# A minibinder against Agromyces YjbR

The target was the YjbR protein from an unclassified Agromyces, possibly a single domain of it.

Target sequence: MSFKDDLAAAKAAVAPAKSPVIEVAVHGKLHQVVFYRASSVDWSHAAMKHLPRMDVALDRKNGYDLAGVSREISAKYGRVLEGDVETQMPAEDWVDFWTVIAPASARDIEASVWHLHEFDAEREIEDAKKASKRRPVSRKKSG

Starting binder: MMTEAEILERQIEELEKKIEEAKKEFEEVKKTDGDPDELDLIAMKIEAMEAYLRNLKRNLKREKER

Co-folded model of the target and the binder:
Amino acid sequence: MSFKDDLAAAKAAVAPAKSPVIEVAVHGKLHQVVFYRASSVDWSHAAMKHLPRMDVALDRKNGYDLAGVSREISAKYGRVLEGDVETQMPAEDWVDFWTVIAPASARDIEASVWHLHEFDAEREIEDAKKASKRRPVSRKKSG
Amino acid sequence: MMTEAEILERQIEELEKKIEEAKKEFEEVKKTDGDPDELDLIAMKIEAMEAYLRNLKRNLKREKER
């Protein structure tokens, strides 16, 4: 019974999860982007298309190419901010965006996408476990 | 009710703690000649968390200037 109550409460929640605003330079001008957390279906679909880079430890852990997935979800879950107004761009504009930004800026965006989809999920589980005992889940494997 | 700045401050504090925990784990694994793949993973997580932290801090500064 409590599961269904918790599911209903989650559906009633006001705001979808999103990243902090990310500043990026495009052609010498400062722009702002934000990403929303993708649905589990859309995320899984993207992950299936973007096999992990086997020389990248984080990709091996996650099972997908974070750079590829970040780019794939951009059209649906990425927004450009102009003042307080969020604008959804089509996929071809996102391709141009990812092509022209600096590698460090791309990594900043990818870090926020990872945080929304992997790190926050792990933290949510840890917070739920606080009801009985606090424990760093990912750190006990080497013990 | 928490303000946006207070939410960001909580997120920053939590993330700073997680980063420090990860750095300690990195050093512990390194001291025990642990798996190089594990060291790489922890290092990549730290770098990603630090990038996100910088973004949170920028957002907090922007919020306080309102």
């Amino acid at each position: 019974m409590s599961f269904k109550d918790d599911l209903a409460a989650a559906k009633a929640a006001v705001a979808p999860a999103k990243s902090p605003v990310i500043e990026v330079a495009v052609h010498g001008k400062l722009h702002q982007v934000v990403f929303y957390r993708a649905s589990s279906v859309d995320w899984s679909h993207a992950a299936m298309k973007h096999l992990p880079r086997m020389d990248v430890a984080l990709d091996r852990k996650n099972g997908y190419d974070l750079a590829g997935v970040s780019r794939e979800i951009s059209a649906k879950y990425g927004r450009v901010l102009e003042g307080d107004v969020e604008t959804q761009m089509p996929a071809e504009d996102w391709v141009d965006f990812w092509t022209v930004i600096a590698p460090a800026s791309a990594r900043d965006i990818e870090a926020s996408v990872w945080h929304l989809h992997e790190f926050d999920a792990e933290r949510e589980i840890e917070d739920a476990k606080k009801a009985s005992k606090r424990r760093p889940v990912s750190r006990k494997k080497s013990g | 009710m928490m303000t946006e700045a207070e939410i960001l401050e909580r997120q920053i504090e939590e993330l700073e703690k997680k980063i420090e925990e990860a750095k300690k784990e990195f050093e512990e694994v390194k001291k025990t000649d642990g798996d190089p793949d594990e060291l790489d993973l922890i290092a990549m997580k730290i770098e990603a968390m630090e990038a996100y932290l910088r973004n949170l801090k920028r957002n907090l500064k922007r919020e306080k200037e309102r």

All structures and effects here are model predictions, and none was checked by experiment.

## Around target Trp114, Phe119 and Pro20

The first variant was Ala48Glu. Predicted call: no real effect on binding. Ala48, in the binder's second helix, rested against target Trp114, and glutamate also reached target Leu58 and Ala111. Burying part of a charged side chain may have offset the extra packing. The starting design remained the current lead.

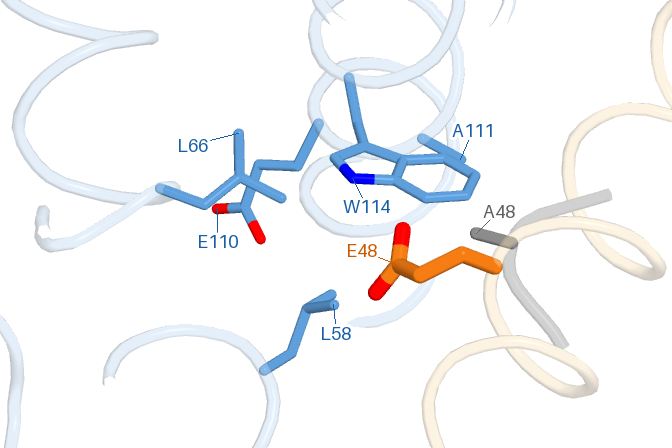
Ala48Glu near target Leu58, Ala111 and Trp114, with the old side chain gray, the new one orange and target residues blue. Only one of the repeated predictions is pictured each time, with dashes for its possible hydrogen bonds; the discussion ignores those that don't recur across predictions.

Under Lys18Leu plus Met49Ala, predicted affinity moved downward. In the first helix, Leu18 touched target Phe119 and Arg123 but lacked the lysine's salt bridge to target Glu126. Ala49 gave up the methionine's packing on target Trp114 and Phe119. Binder Leu15 and Leu41 also lost contacts, while Lys45 and Tyr52 gained some. Lost hydrophobic coverage is a plausible cause, but neither swap could be blamed individually, and both were dropped.

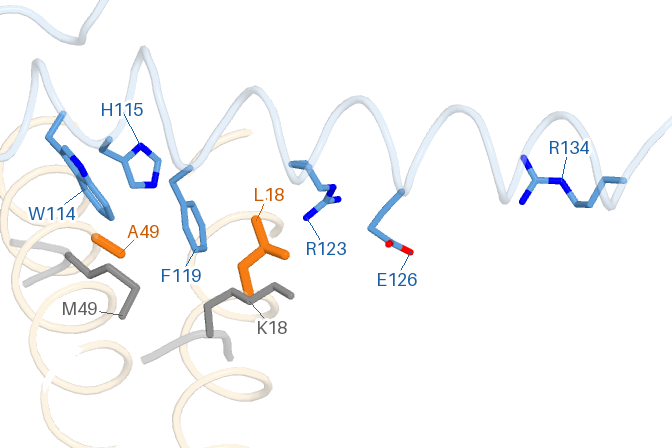
Lys18Leu and Met49Ala with target Trp114, His115, Phe119, Arg123 and Glu126.

Judged against the current lead, Leu56Ile conferred diminished binding in the model. Leucine lay against Pro20 in a target loop, whereas isoleucine only grazed it. Moving the branch closer to the backbone probably left the side chain short of the proline ring, so leucine stayed.

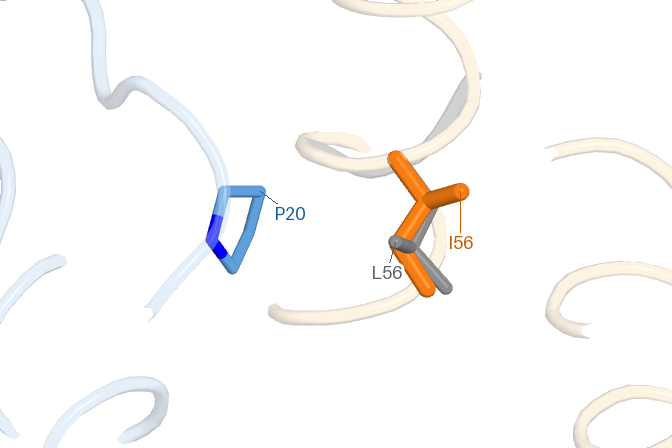
Leu56Ile beside target Pro20.

Predicted affinity following Ala51Ile turned out higher. Alanine had hardly reached Asp108 and Ala111 on a target helix, and isoleucine settled against both. Filling that space apparently outweighed a lost contact between binder Asn55 and target Ile22. This variant became the current lead.

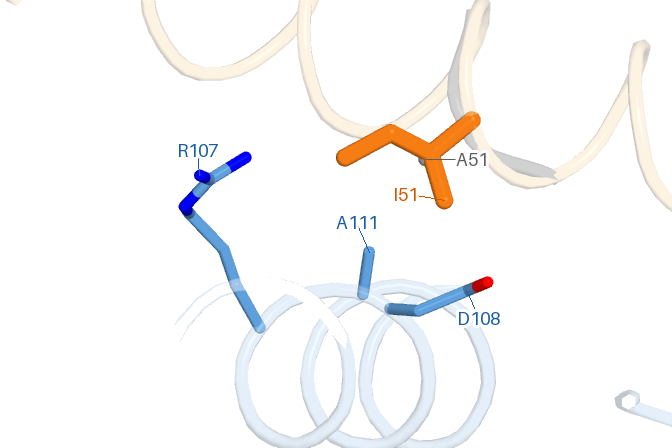
Ala51Ile facing target Arg107, Asp108 and Ala111.

## From target Ala57 across to the Pro20 loop

Next came Met44Ile. Predicted call: much weaker binding. Methionine spanned target Val56, Ala57 and Leu58, but isoleucine held only Leu58, and binder Asp40 and Leu41 both came away from target Ala57. This patch seemed to need a longer side chain with no branch near the backbone. Met44 was kept.

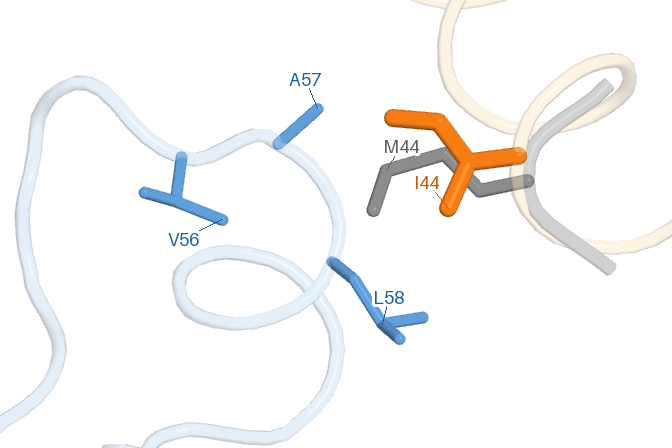
Met44Ile against target Val56, Ala57 and Leu58.

Under Glu47Asp, computed affinity hardly moved. Glutamate only brushed target Arg107, and the shorter aspartate made no consistent contact. There was evidently little to lose, and the lead was unchanged.

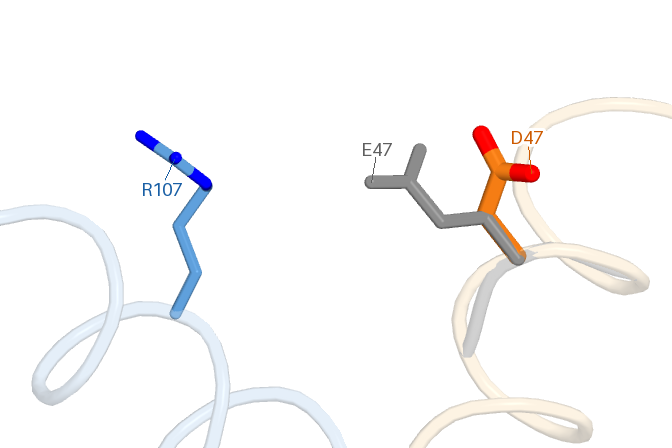
Glu47Asp near target Arg107.

Compared with the current lead, Asn55Gln gave poorer predicted binding. In the lead, asparagine touched target Pro20 and hydrogen-bonded to target Asp108 and Ser112. Glutamine kept Pro20 and reached target Ile22 but made neither bond, and binder Lys18 lost its salt bridge. The longer side chain may have placed its amide against the interface without polar partners. It was not kept.

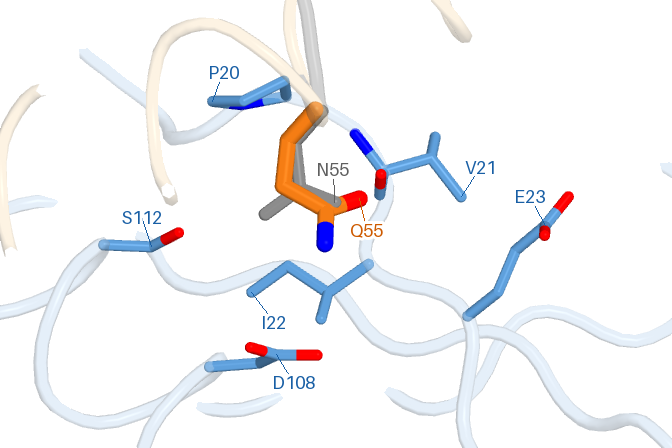
Asn55Gln among target Pro20, Ile22, Asp108 and Ser112.

Modelled affinity after Arg62Lys came out about the same. Either side chain formed a salt bridge with target Glu23, suggesting that the positive charge mattered more than its shape. New contacts from binder Arg58 to target Glu23 and from binder Lys45 to target Leu58 brought no clear benefit, so Arg62 stayed.

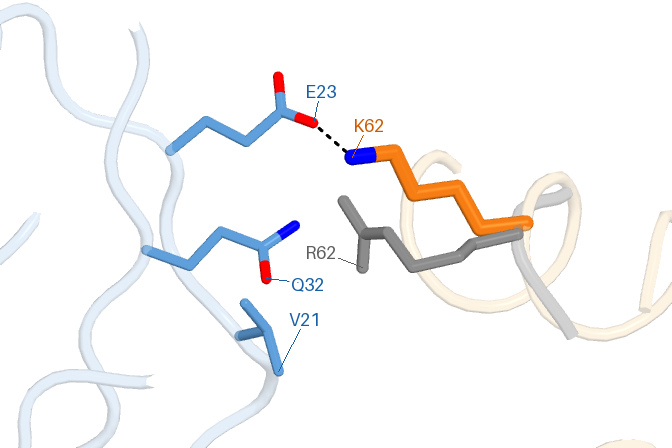
Arg62Lys with target Val21, Glu23 and Gln32.

## Target His115, Phe119 and the neighboring loop

For Leu15Met, the predicted call was reduced binding. Both side chains in this first-helix position packed against target His115 and Phe119, so the local contacts did not explain the drop. Farther away, binder Asn55 lost its hydrogen bonds to target Asp108 and Ser112, possibly reflecting a small shift in how the binder sat. Leu15 was retained.

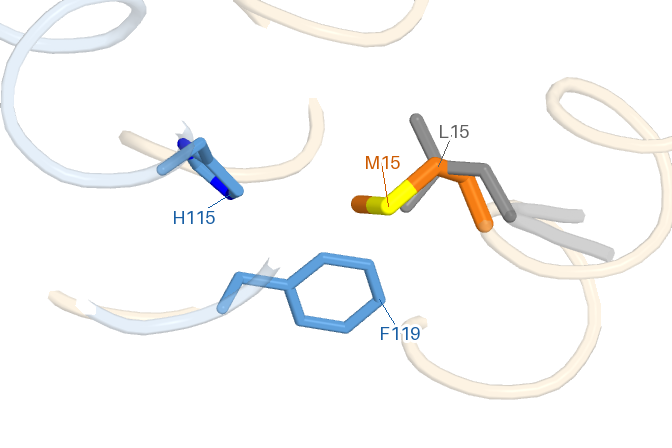
Leu15Met beside target His115 and Phe119.

Under Asn59Tyr, predicted affinity fell sharply. Asparagine had nestled against target Pro20 and Val21 and hydrogen-bonded to the Val21 backbone. With tyrosine, the model could not place the binder reliably, so no new contacts could be read. A bulky ring may not fit where a small amide met the backbone. The swap was dropped.

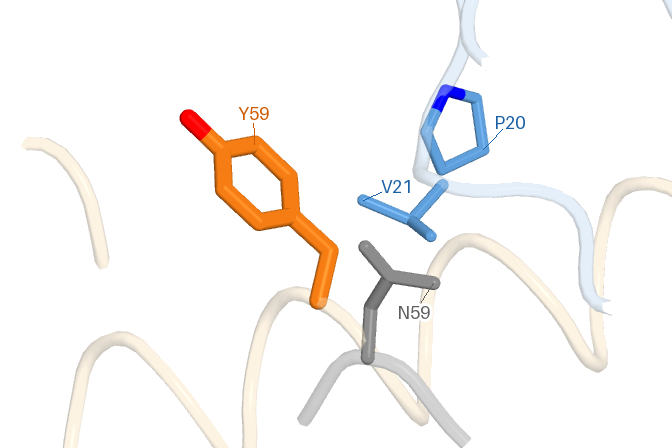
Asn59Tyr by target Pro20 and Val21.

Against the current lead, Tyr52His conferred weaker modelled binding. Tyrosine bridged target Pro20 in the loop and target Ser112 and His115 on the helix. Histidine kept Pro20 and His115 but missed Ser112, probably because its smaller, more polar ring filled the space less well. Tyrosine stayed.

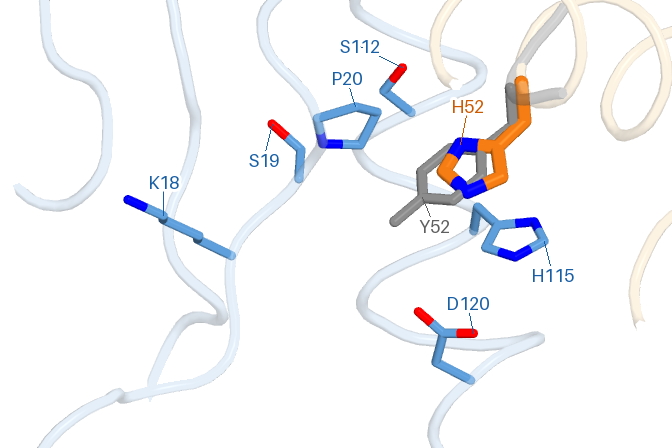
Tyr52His between target Pro20, Ser112 and His115.

Predicted affinity following Tyr52Gly turned out far lower. Only a faint contact with target His115 remained at this position, and a new salt bridge from binder Arg58 to target Glu23 did not compensate. Removing the ring presumably left a cavity, and glycine also tends to destabilize helices. The lead stood.

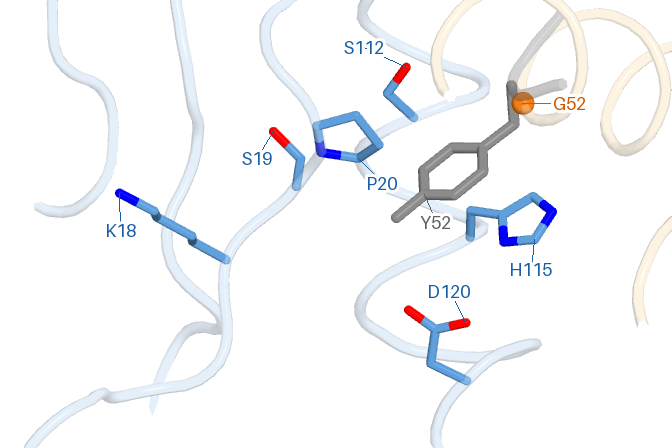
Tyr52Gly with target Pro20, Ser112 and His115.

Then came Lys18Asn. Predicted call: enhanced binding. Asparagine kept the contact with target Phe119 and gave up the salt bridge to target Glu126. The contacts offered no clear reason for the gain, though they suggested the bridge was dispensable. This variant became the current lead.

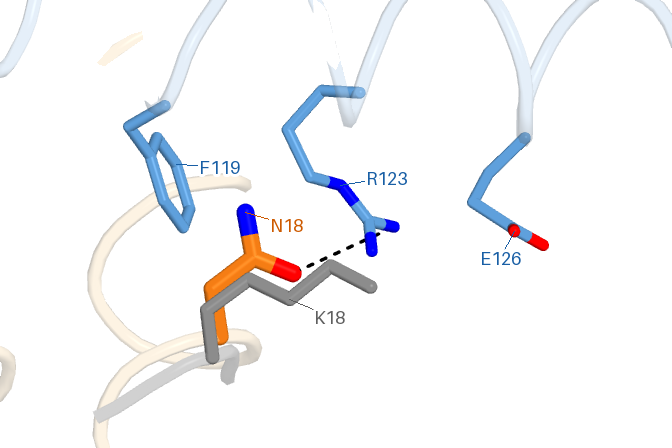
Lys18Asn near target Phe119, Arg123 and Glu126.

## The target's Val56 to Arg60 patch

Under Met44Glu, computed affinity stayed about level. Glutamate covered target Val56, Ala57 and Leu58 as methionine had, and added hydrogen bonds to the Ala57 and Leu58 backbone, which may have paid for burying its charge. Alongside the isoleucine result, this pointed to reach and shape mattering more than hydrophobicity here. Met44 remained in the lead.

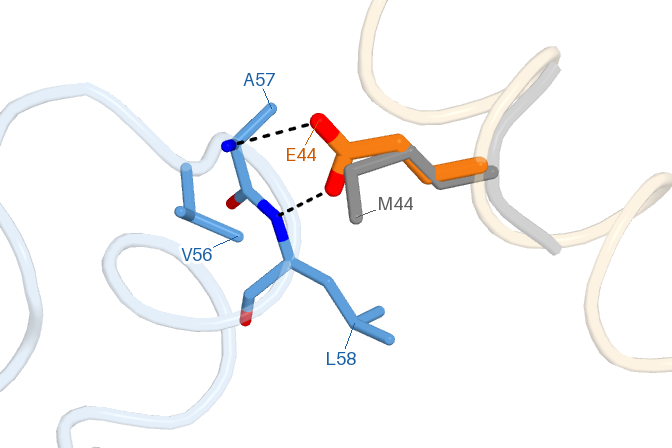
Met44Glu against target Val56, Ala57 and Leu58.

Relative to the current lead, Asp37Glu made no appreciable change to predicted binding. Both acids formed a salt bridge with target Arg60, whose flexible side chain could probably accommodate either length. Asp37 stayed.

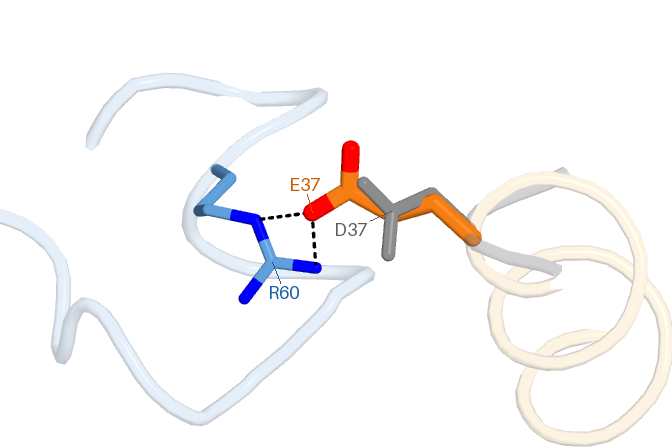
Asp37Glu beside target Arg60.

## Along the target helix from Asp108 to Asp127

Modelled affinity following Met49Leu plus Asn55Leu turned out higher. In the lead, Met49 touched only target Phe119, while leucine also reached target Trp114. Leu55 traded the asparagine's hydrogen bond to target Asp108 for packing on that residue, kept target Pro20 and added Ile22. Unlike the earlier glutamine, it had no amide needing a partner. Binder Ala48 lost contact with target Ala111. Better nonpolar packing was the likely benefit, though neither swap was tried alone. Both were carried into the new lead.

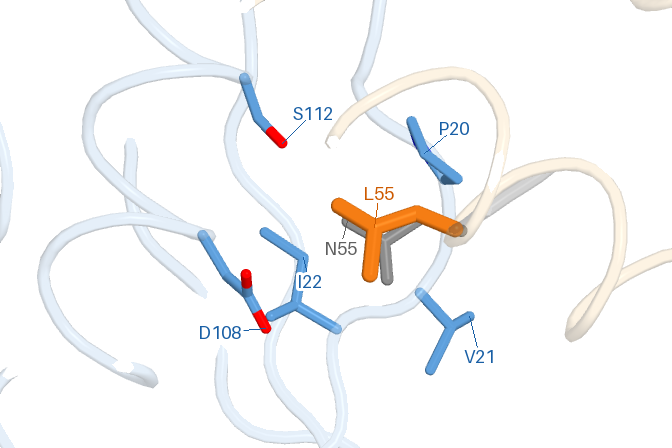
Asn55Leu among target Pro20, Ile22, Asp108 and Ser112.

Asp40Glu and Tyr52Phe were tried together. Predicted call: reduced binding. Glu40 stayed on target Ala57 and gained a salt bridge to target Arg60. Phe52 kept the tyrosine's contacts with target Pro20, Ser112 and His115, but binder Leu55 slipped off Pro20. The missing hydroxyl could have altered the fit, although the pairing left the cause unresolved. Neither swap was kept.

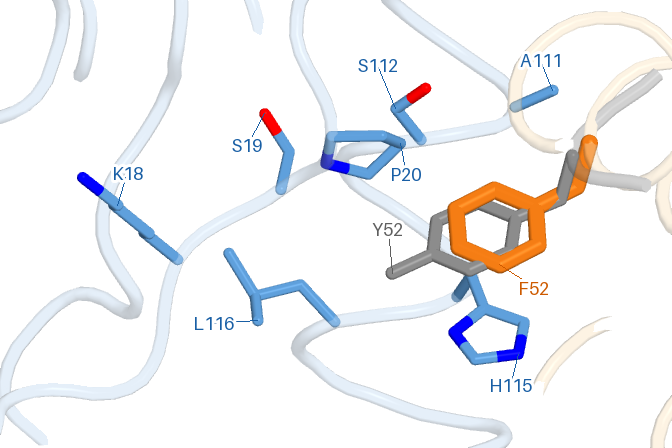
Tyr52Phe with target Pro20, Ser112, His115 and Leu116.

Under Tyr52Pro, predicted affinity moved downward. Proline retained target His115 but lost Pro20 and Ser112, and binder Asn59 also came off target Pro20. The small ring probably could not span the gap, and may have distorted the helix. Tyr52 stayed.

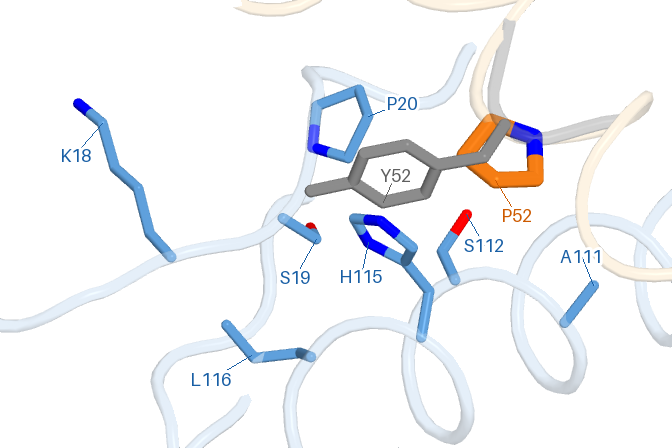
Tyr52Pro near target Pro20, Ser112 and His115.

Judged against the current lead, Glu14Asp left computed binding essentially unchanged. Glutamate, in the first helix, sat near the like-charged target Asp127, whereas aspartate formed a salt bridge with target Arg123. That looked more favorable, but solvent-exposed charge pairs often contribute little. The lead kept Glu14.

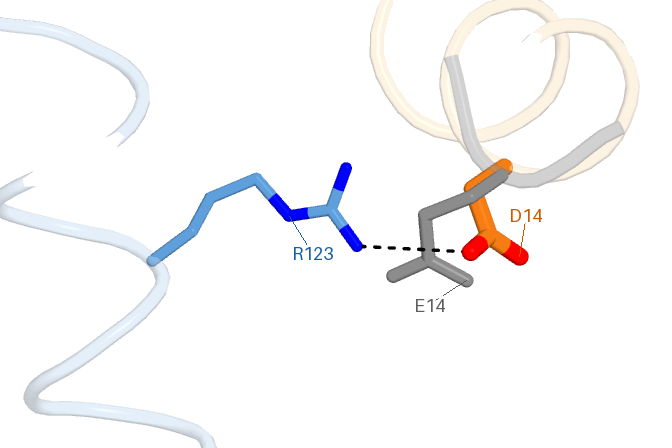
Glu14Asp beside target Arg123.

## The interface as a whole

The best design carried Lys18Asn, Met49Leu, Ala51Ile and Asn55Leu. It was predicted to bind far better than the starting design, and its interface was modelled with confidence.

Final binder: MMTEAEILERQIEELEKNIEEAKKEFEEVKKTDGDPDELDLIAMKIEALEIYLRLLKRNLKREKER

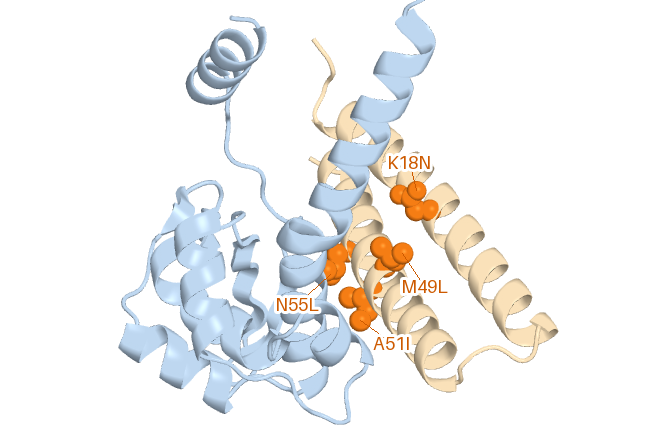
The final complex, with the target pale blue, the binder pale orange and side chains that differ from the start as orange spheres.

The predictions favored a binder whose second helix packs closely along the target. Around the target's Pro20 loop, that meant tyrosine at binder position 52, leucine at 56 and a compact, backbone-bonding asparagine at 59. They favored isoleucine at 51 against target Asp108 and Ala111. As a pair, leucines at 49 and 55 also helped, the former on target Trp114 and Phe119 and the latter on target Pro20 and Ile22.

Binder position 44 suited methionine or glutamate, both able to span target Val56 to Leu58. On the first helix, the predictions preferred leucine at 15 and asparagine at 18, by target His115 and Phe119. Binder positions 14, 37, 47 and 62 tolerated swaps that kept their charge, and added salt bridges were no guarantee of a gain.

The changes most strongly disfavored were isoleucine at 44, glycine at 52 and tyrosine at 59. The predictions also argued against histidine or proline at 52, glutamine at 55, isoleucine at 56 and methionine at 15.